# Editing a nanobody against a stress-response A/B barrel protein

The target is a stress-response A/B barrel domain-containing protein from Actinomycetes.

Target sequence: MIHHLLFFWFRKDASQADVEEVLAGMRSFATIPAVKSLSISENRDFPETSAPFTHAAVLTFDDVVGRNTYLADDLHQAVRRKAMSVLGELRTISVDTGRAAESVARDESRAPDGFSS

Starting nanobody (both chains are numbered sequentially): QVQLVESGGGLVQAGGTLKLSCAASGSILSGYTLAWYRQAPGKQRELVASITAKGTTDYADSVKGRFTISKDNAENTLYLRMNSLKPEDTAVYYCKATEDPYGHYIFYWGQGTQVTVSS

Every structure and outcome here is a computed prediction, and none has been measured.

## CDR3 and the target's strand

Problem: Are the binder edits Pro101 to Ser and Tyr105 to Trp predicted to strengthen or weaken binding?

Solution: They are predicted to strengthen it, and this variant becomes the parent sequence for subsequent steps. Trp105 keeps the backbone hydrogen bond and packing with target Leu90, and trades target Arg110 and Pro112 for Thr92. Ser101 only grazes target Arg91. The larger ring may cover the strand better, though neither edit is tested alone.

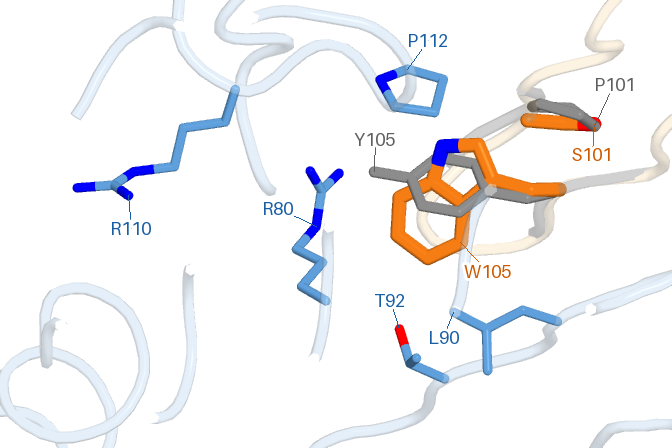
Tyr105 to Trp and Pro101 to Ser near target Leu90 and Thr92, with old side chains gray, new ones orange and target residues blue. Only one of the repeated predictions is pictured each time, with dashes for its possible hydrogen bonds; only those that persist from model to model count as bonds in the text.

Problem: What happens to binding if we go with Ala53 to His, Asp100 to Tyr and His104 to Asp?

Solution: Predicted binding gets much weaker, with no reliable placement of the binder. In the parent sequence, Asp100 forms a salt bridge with target Arg106, His104 hydrogen-bonds to target Glu89 and Arg91, and Ala53 has no lasting partner. Removing the bridge and putting an acid beside Glu89 could both hurt.

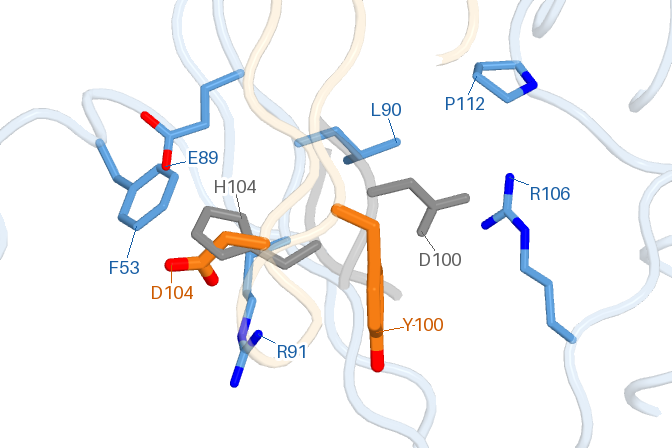
His104 to Asp and Asp100 to Tyr, overlaid on the parent pose near target Glu89, Arg91 and Arg106.

Problem: What do Tyr102 to Phe and His104 to Lys do to the strength of the complex?

Solution: They are predicted to weaken it. Phe102 finds target Val104, but Lys104 loses the histidine's hydrogen bonds and brings a positive charge near target Arg91. A largely neutral histidine may suit its oppositely charged partners better.

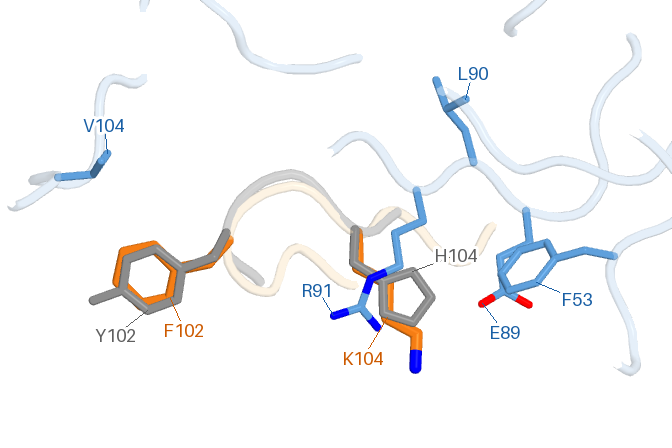
His104 to Lys and Tyr102 to Phe, with target Glu89, Arg91 and Val104.

## CDR2 and the target's tail

Problem: I need a binder at least as good as the parent sequence. Does Thr52 to Ser with Asp58 to Asn clear that bar?

Solution: Yes, predicted binding about matches it, though the edits are not kept. Thr52's light touch on target Ala111 disappears, as do Asp58's contacts with target Gly114 and Phe115, suggesting that these tail contacts add little.

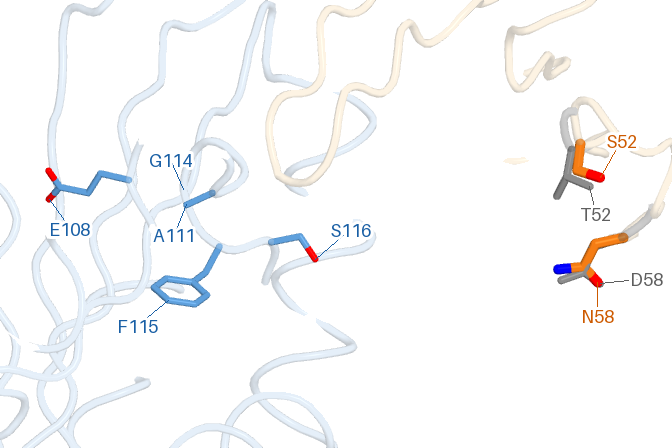
Asp58 to Asn and Thr52 to Ser, with target Ala111, Gly114 and Phe115.

## Along CDR3 and the neighboring loops

Problem: Are Asp100 to Lys, Gly103 to Phe and Trp105 to Met predicted to strengthen or weaken binding?

Solution: They are predicted to weaken it greatly, and no dependable complex emerges. Lysine reverses the charge facing target Arg106, phenylalanine adds bulk where Gly103 pairs with target Thr92, and methionine removes the ring lying against target Leu90. Any could be responsible.

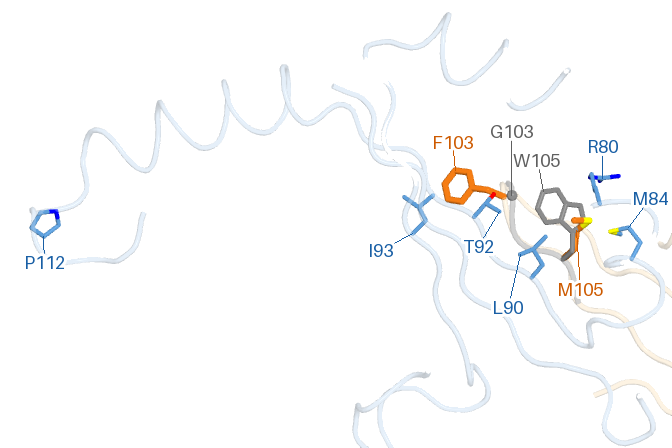
Trp105 to Met and Gly103 to Phe, with target Met84, Leu90 and Thr92.

Problem: What happens to binding with Asp100 to Glu and Phe107 to Ala?

Solution: Predicted binding improves, and both edits join the parent sequence. The longer Glu100 forms a salt bridge with target Arg80 instead of Arg106. Ala107 gives up the ring's packing but keeps its backbone bond to target Gly88. Binder Trp105 leaves target Thr92 and settles against Met84 and Leu87, apparently taking over the hydrophobic patch that Phe107 vacates.

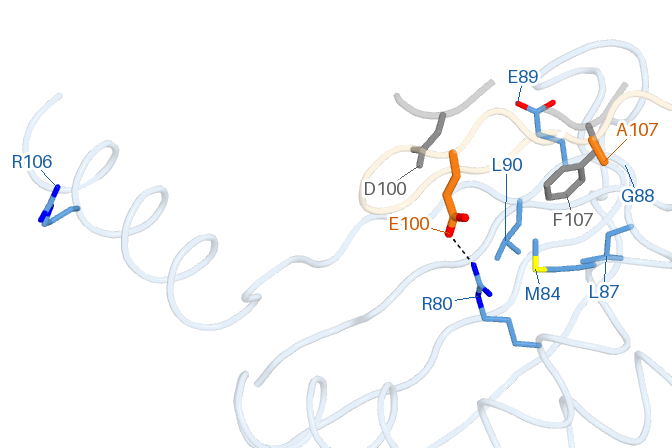
Phe107 to Ala and Asp100 to Glu, with target Arg80, Met84, Leu87 and Gly88.

Problem: What do Ile28 to Ser and Lys54 to Gly do to the strength of the complex?

Solution: Nothing notable is predicted, and the parent sequence stays. Neither position, in CDR1 and CDR2 respectively, touches the target consistently before or after.

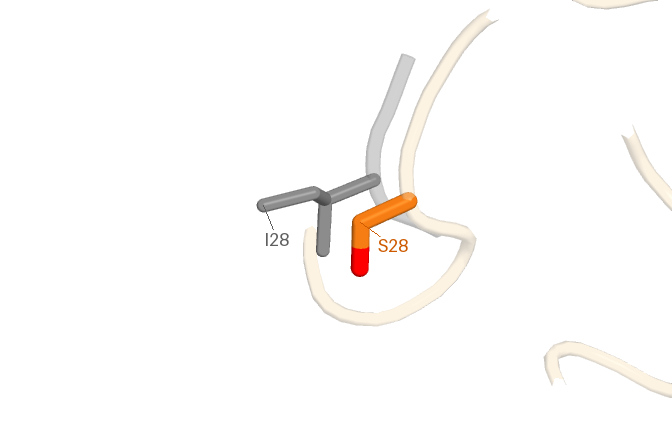
Ile28 to Ser, with no target residue close enough to draw.

Problem: Does Gly103 to Glu with Trp105 to Asp at least match the parent sequence?

Solution: No, predicted binding falls far short, leaving the pose uncertain. Aspartate puts a charge where tryptophan covers target Met84, Leu87 and Leu90, probably a poor match for these oily residues. Glu103 may also disturb the backbone pairing with target Thr92.

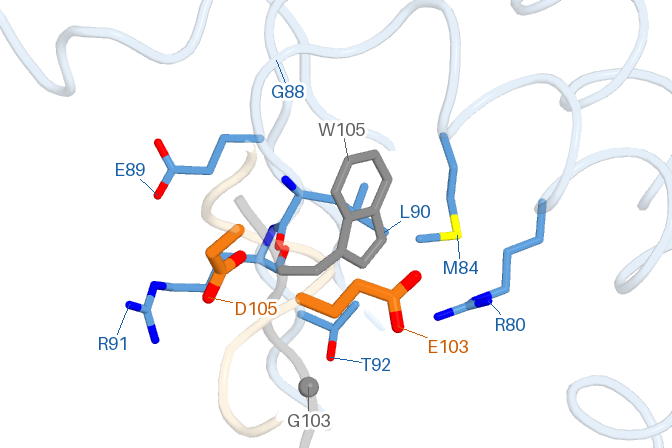
Trp105 to Asp and Gly103 to Glu, overlaid on the parent pose near target Met84, Leu90 and Thr92.

Problem: Are Leu29 to Ile and Ala107 to Phe predicted to strengthen or weaken binding?

Solution: Neither; predicted binding stays about the same, and the edits are dropped. Position 29 stays out of contact. Phe107 reclaims target Met84 and Leu87 from binder Trp105, while Glu100 loses its bridge to target Arg80. The two rings seem to compete for one patch.

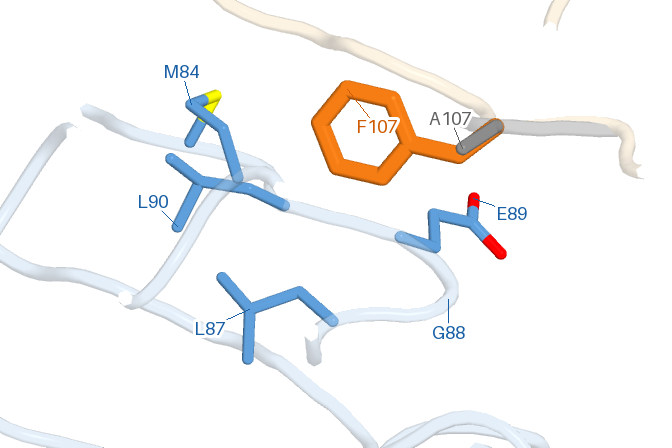
Ala107 to Phe near target Met84 and Leu87, with the old binder overlaid on the new pose.

Problem: What happens if we go with Gly103 to Leu and Ala107 to Asp?

Solution: Predicted binding gets much weaker, with no trustworthy arrangement. The original residues bond through their backbones to target Thr92 and Gly88 respectively. Leucine may strain that pairing, while aspartate would bring charge beside the hydrophobic patch.

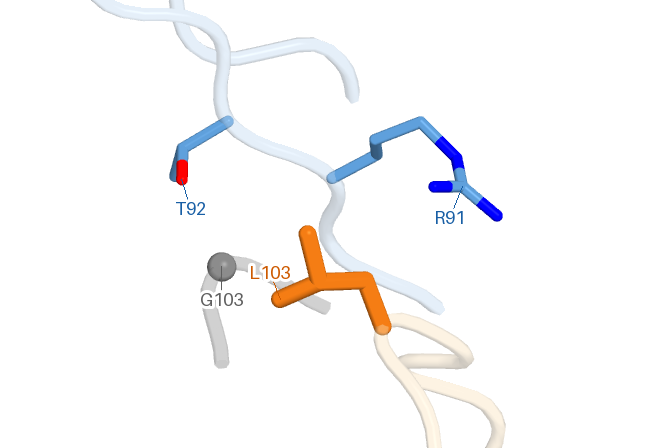
Gly103 to Leu, overlaid on the parent pose near target Arg91 and Thr92.

Problem: What do Tyr102 to Glu, Gly103 to Asn and Ile106 to Ala do to the complex?

Solution: They are predicted to weaken it sharply. The binder shifts, yet Asn103 still bonds to target Thr92, Ala106 still touches target Glu89, and position 102 still lacks a partner. These contacts do not explain the loss.

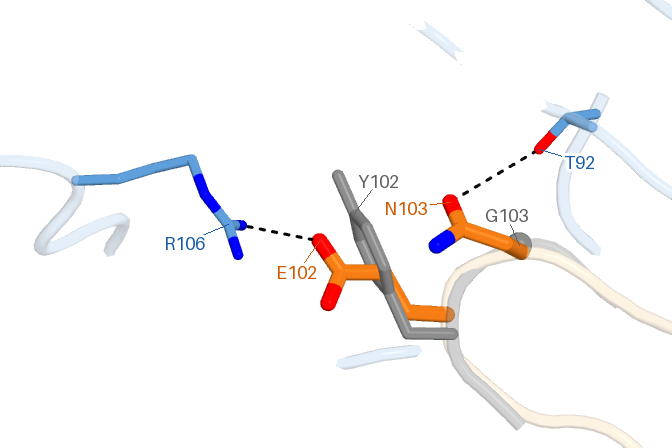
Gly103 to Asn and Tyr102 to Glu near target Thr92 and Arg106, with the old binder overlaid on the new pose.

Problem: I need to equal the parent sequence or better. Does Tyr102 to Thr with Ala107 to Pro clear that bar?

Solution: No, predicted binding falls far short, and the binder cannot be placed reliably. Tyr102 has no stable contact to lose. Proline lacks an amide hydrogen and restricts the backbone, so it plausibly breaks the pairing with target Gly88.

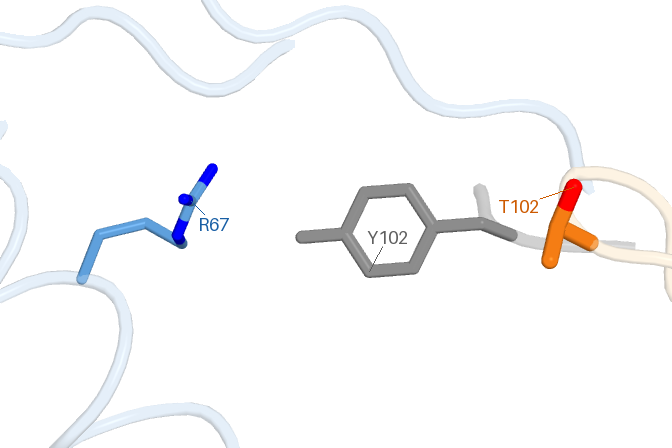
Tyr102 to Thr, overlaid on the parent pose near target Arg67.

Problem: Are Gly31 to Asp, Lys54 to Gly and Tyr102 to Glu predicted to strengthen or weaken binding?

Solution: They are predicted to strengthen it, and all three carry forward. None holds a target contact before or after, so contacts offer no explanation. Each makes the binder more negative, which might suit the arginines around the site.

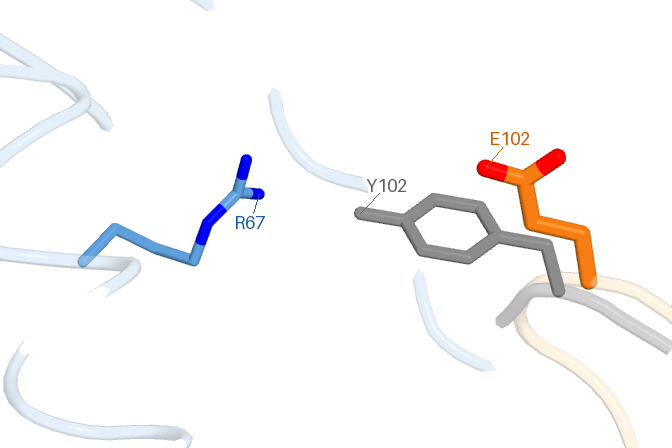
Tyr102 to Glu, with target Arg67.

## The base of CDR3 and the target's helices

Problem: What happens to binding with Lys96 to Pro and Glu100 to Met?

Solution: Predicted binding gets much weaker, without a convincing pose. Proline cannot reproduce Lys96's hydrogen bond to the backbone of target Met84, and uncharged methionine cannot form Glu100's salt bridge with target Arg80. Either loss may matter.

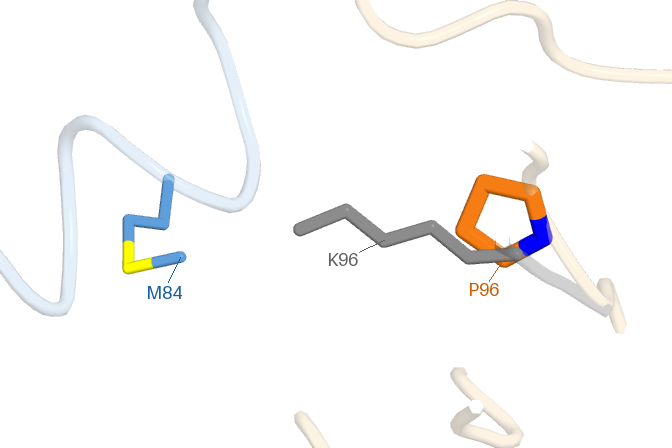
Lys96 to Pro, overlaid on the parent pose near target Met84.

Problem: What do Ala53 to Pro, Asp58 to Asn and Thr98 to Glu do to the strength of the complex?

Solution: They are predicted to strengthen it, and all enter the parent sequence. None of these positions steadily touches the target on either side of this step. The pose shifts: framework Gln44 gains a hydrogen bond to target Asp18, while Gly103 loses one to target Thr92 and His104 one to target Arg91. The benefit appears indirect.

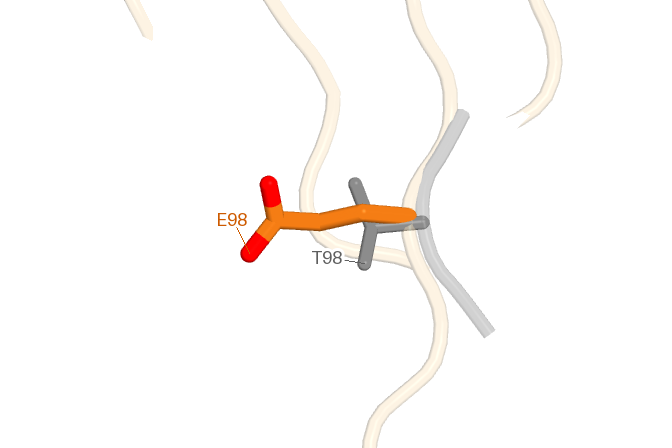
Thr98 to Glu, with no target residue within drawing range.

Problem: Is the variant with Lys96 to Asn and Gly103 to Arg at least as good as the parent sequence?

Solution: No, predicted binding falls far short, and the complex is poorly defined. Asparagine may be too short to reach target Met84, and arginine may crowd the pairing with target Thr92.

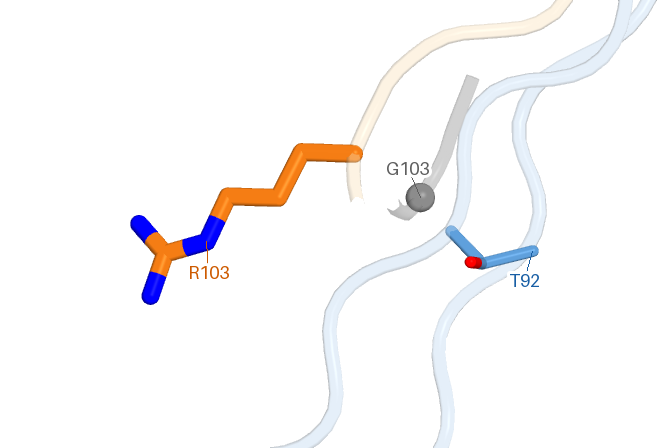
Gly103 to Arg, overlaid on the parent pose near target Thr92.

Problem: Are Lys96 to Phe, Glu100 to Gln and His104 to Arg predicted to strengthen or weaken binding?

Solution: They are predicted to weaken it greatly, with no settled pose. The edits remove the donor to target Met84, neutralize the partner of target Arg80 and put a positive charge near target Arg91. Their separate costs are unknown.

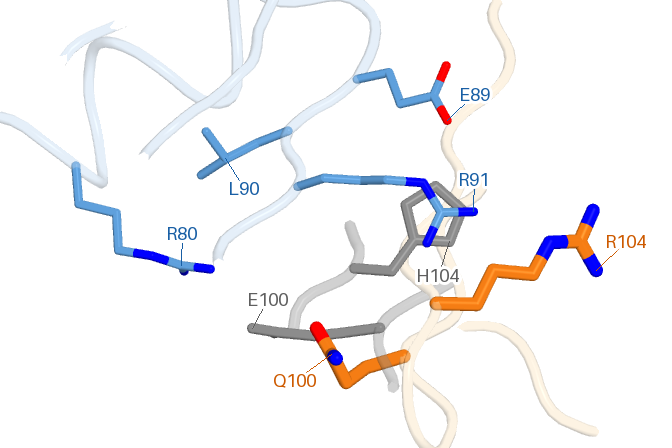
His104 to Arg and Glu100 to Gln, overlaid on the parent pose near target Arg80, Glu89 and Arg91.

## Around target Gly88 and Glu89

Problem: What happens if we go with Thr52 to Ser, Glu102 to Asp and Ala107 to Phe?

Solution: Predicted binding gets much weaker. Phe107 takes target Met84 from binder Trp105, Glu100 loses target Arg80, and Gln44 loses target Asp18, although hydrogen bonds to target Arg91 and Thr92 return. Positions 52 and 102 remain without partners. Since Phe107 is tolerated in an earlier step, the loss may depend on the changed parent sequence or the accompanying edits.

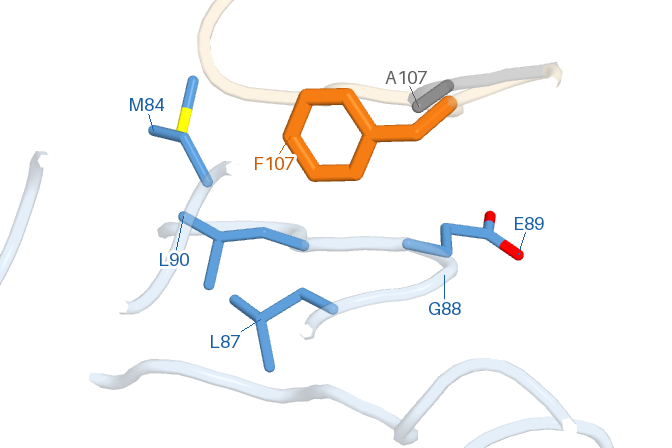
Ala107 to Phe, with target Met84, Leu87 and Gly88.

Problem: What do His104 to Arg and Ile106 to Asn do to the complex?

Solution: They are predicted to weaken it severely, leaving the binder's position unresolved. Both original side chains rest against target Glu89. Arginine may repel target Arg91, and asparagine offers less nonpolar surface than isoleucine.

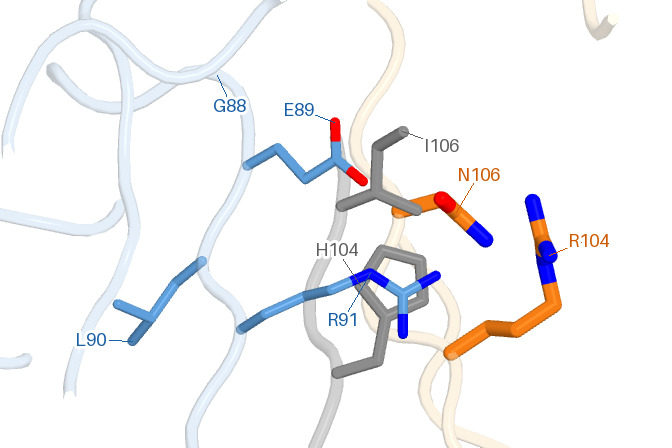
His104 to Arg and Ile106 to Asn, overlaid on the parent pose near target Glu89 and Arg91.

## The whole interface

The best design overall comes from the step adding Pro53, Asn58 and Glu98. It also carries Asp31, Gly54, Glu100, Ser101, Glu102, Trp105 and Ala107. Its interface is confidently modelled, and it is predicted to bind far better than the starting nanobody.

Final sequence: QVQLVESGGGLVQAGGTLKLSCAASGSILSDYTLAWYRQAPGKQRELVASITPGGTTNYADSVKGRFTISKDNAENTLYLRMNSLKPEDTAVYYCKAEEESEGHWIAYWGQGTQVTVSS

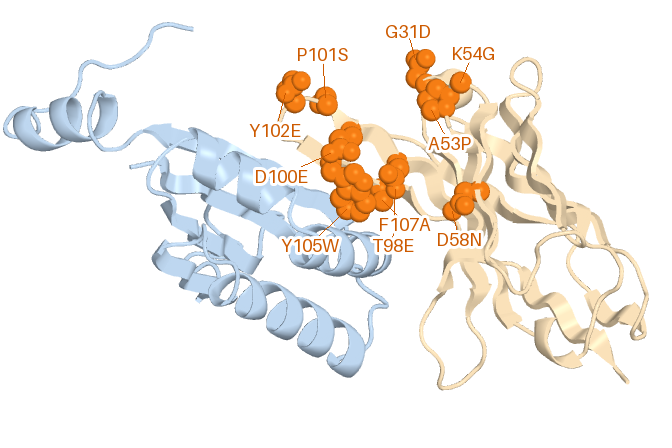
The final complex, with the target pale blue, the binder pale orange and side chains that differ from the start as orange spheres.

The predictions favor a CDR3 that pairs with the target's strand, with binder Gly103, Trp105 and Ala107 bonding through their backbones to target Thr92, Leu90 and Gly88. They favor glycine at 103, histidine at 104 and isoleucine at 106, and an aromatic ring over target Met84 and Leu87, supplied here by Trp105 beside a small residue at 107.

Around this core, the favored design has Lys96 bonding to target Met84 and an acid at 100 reaching target Arg80. The unedited framework also takes part: Tyr37 and Trp109 rest on target Ser85, Gln44 bonds to target Asp18, Glu21 and Lys82, and Arg45 bridges to target Asp13.

The predictions disfavor side chains at binder position 103, either charge at 104, aspartate at 105 or 107, proline at 107, and losing Lys96 or the acid at 100. Because every step combines edits, these preferences remain inferences.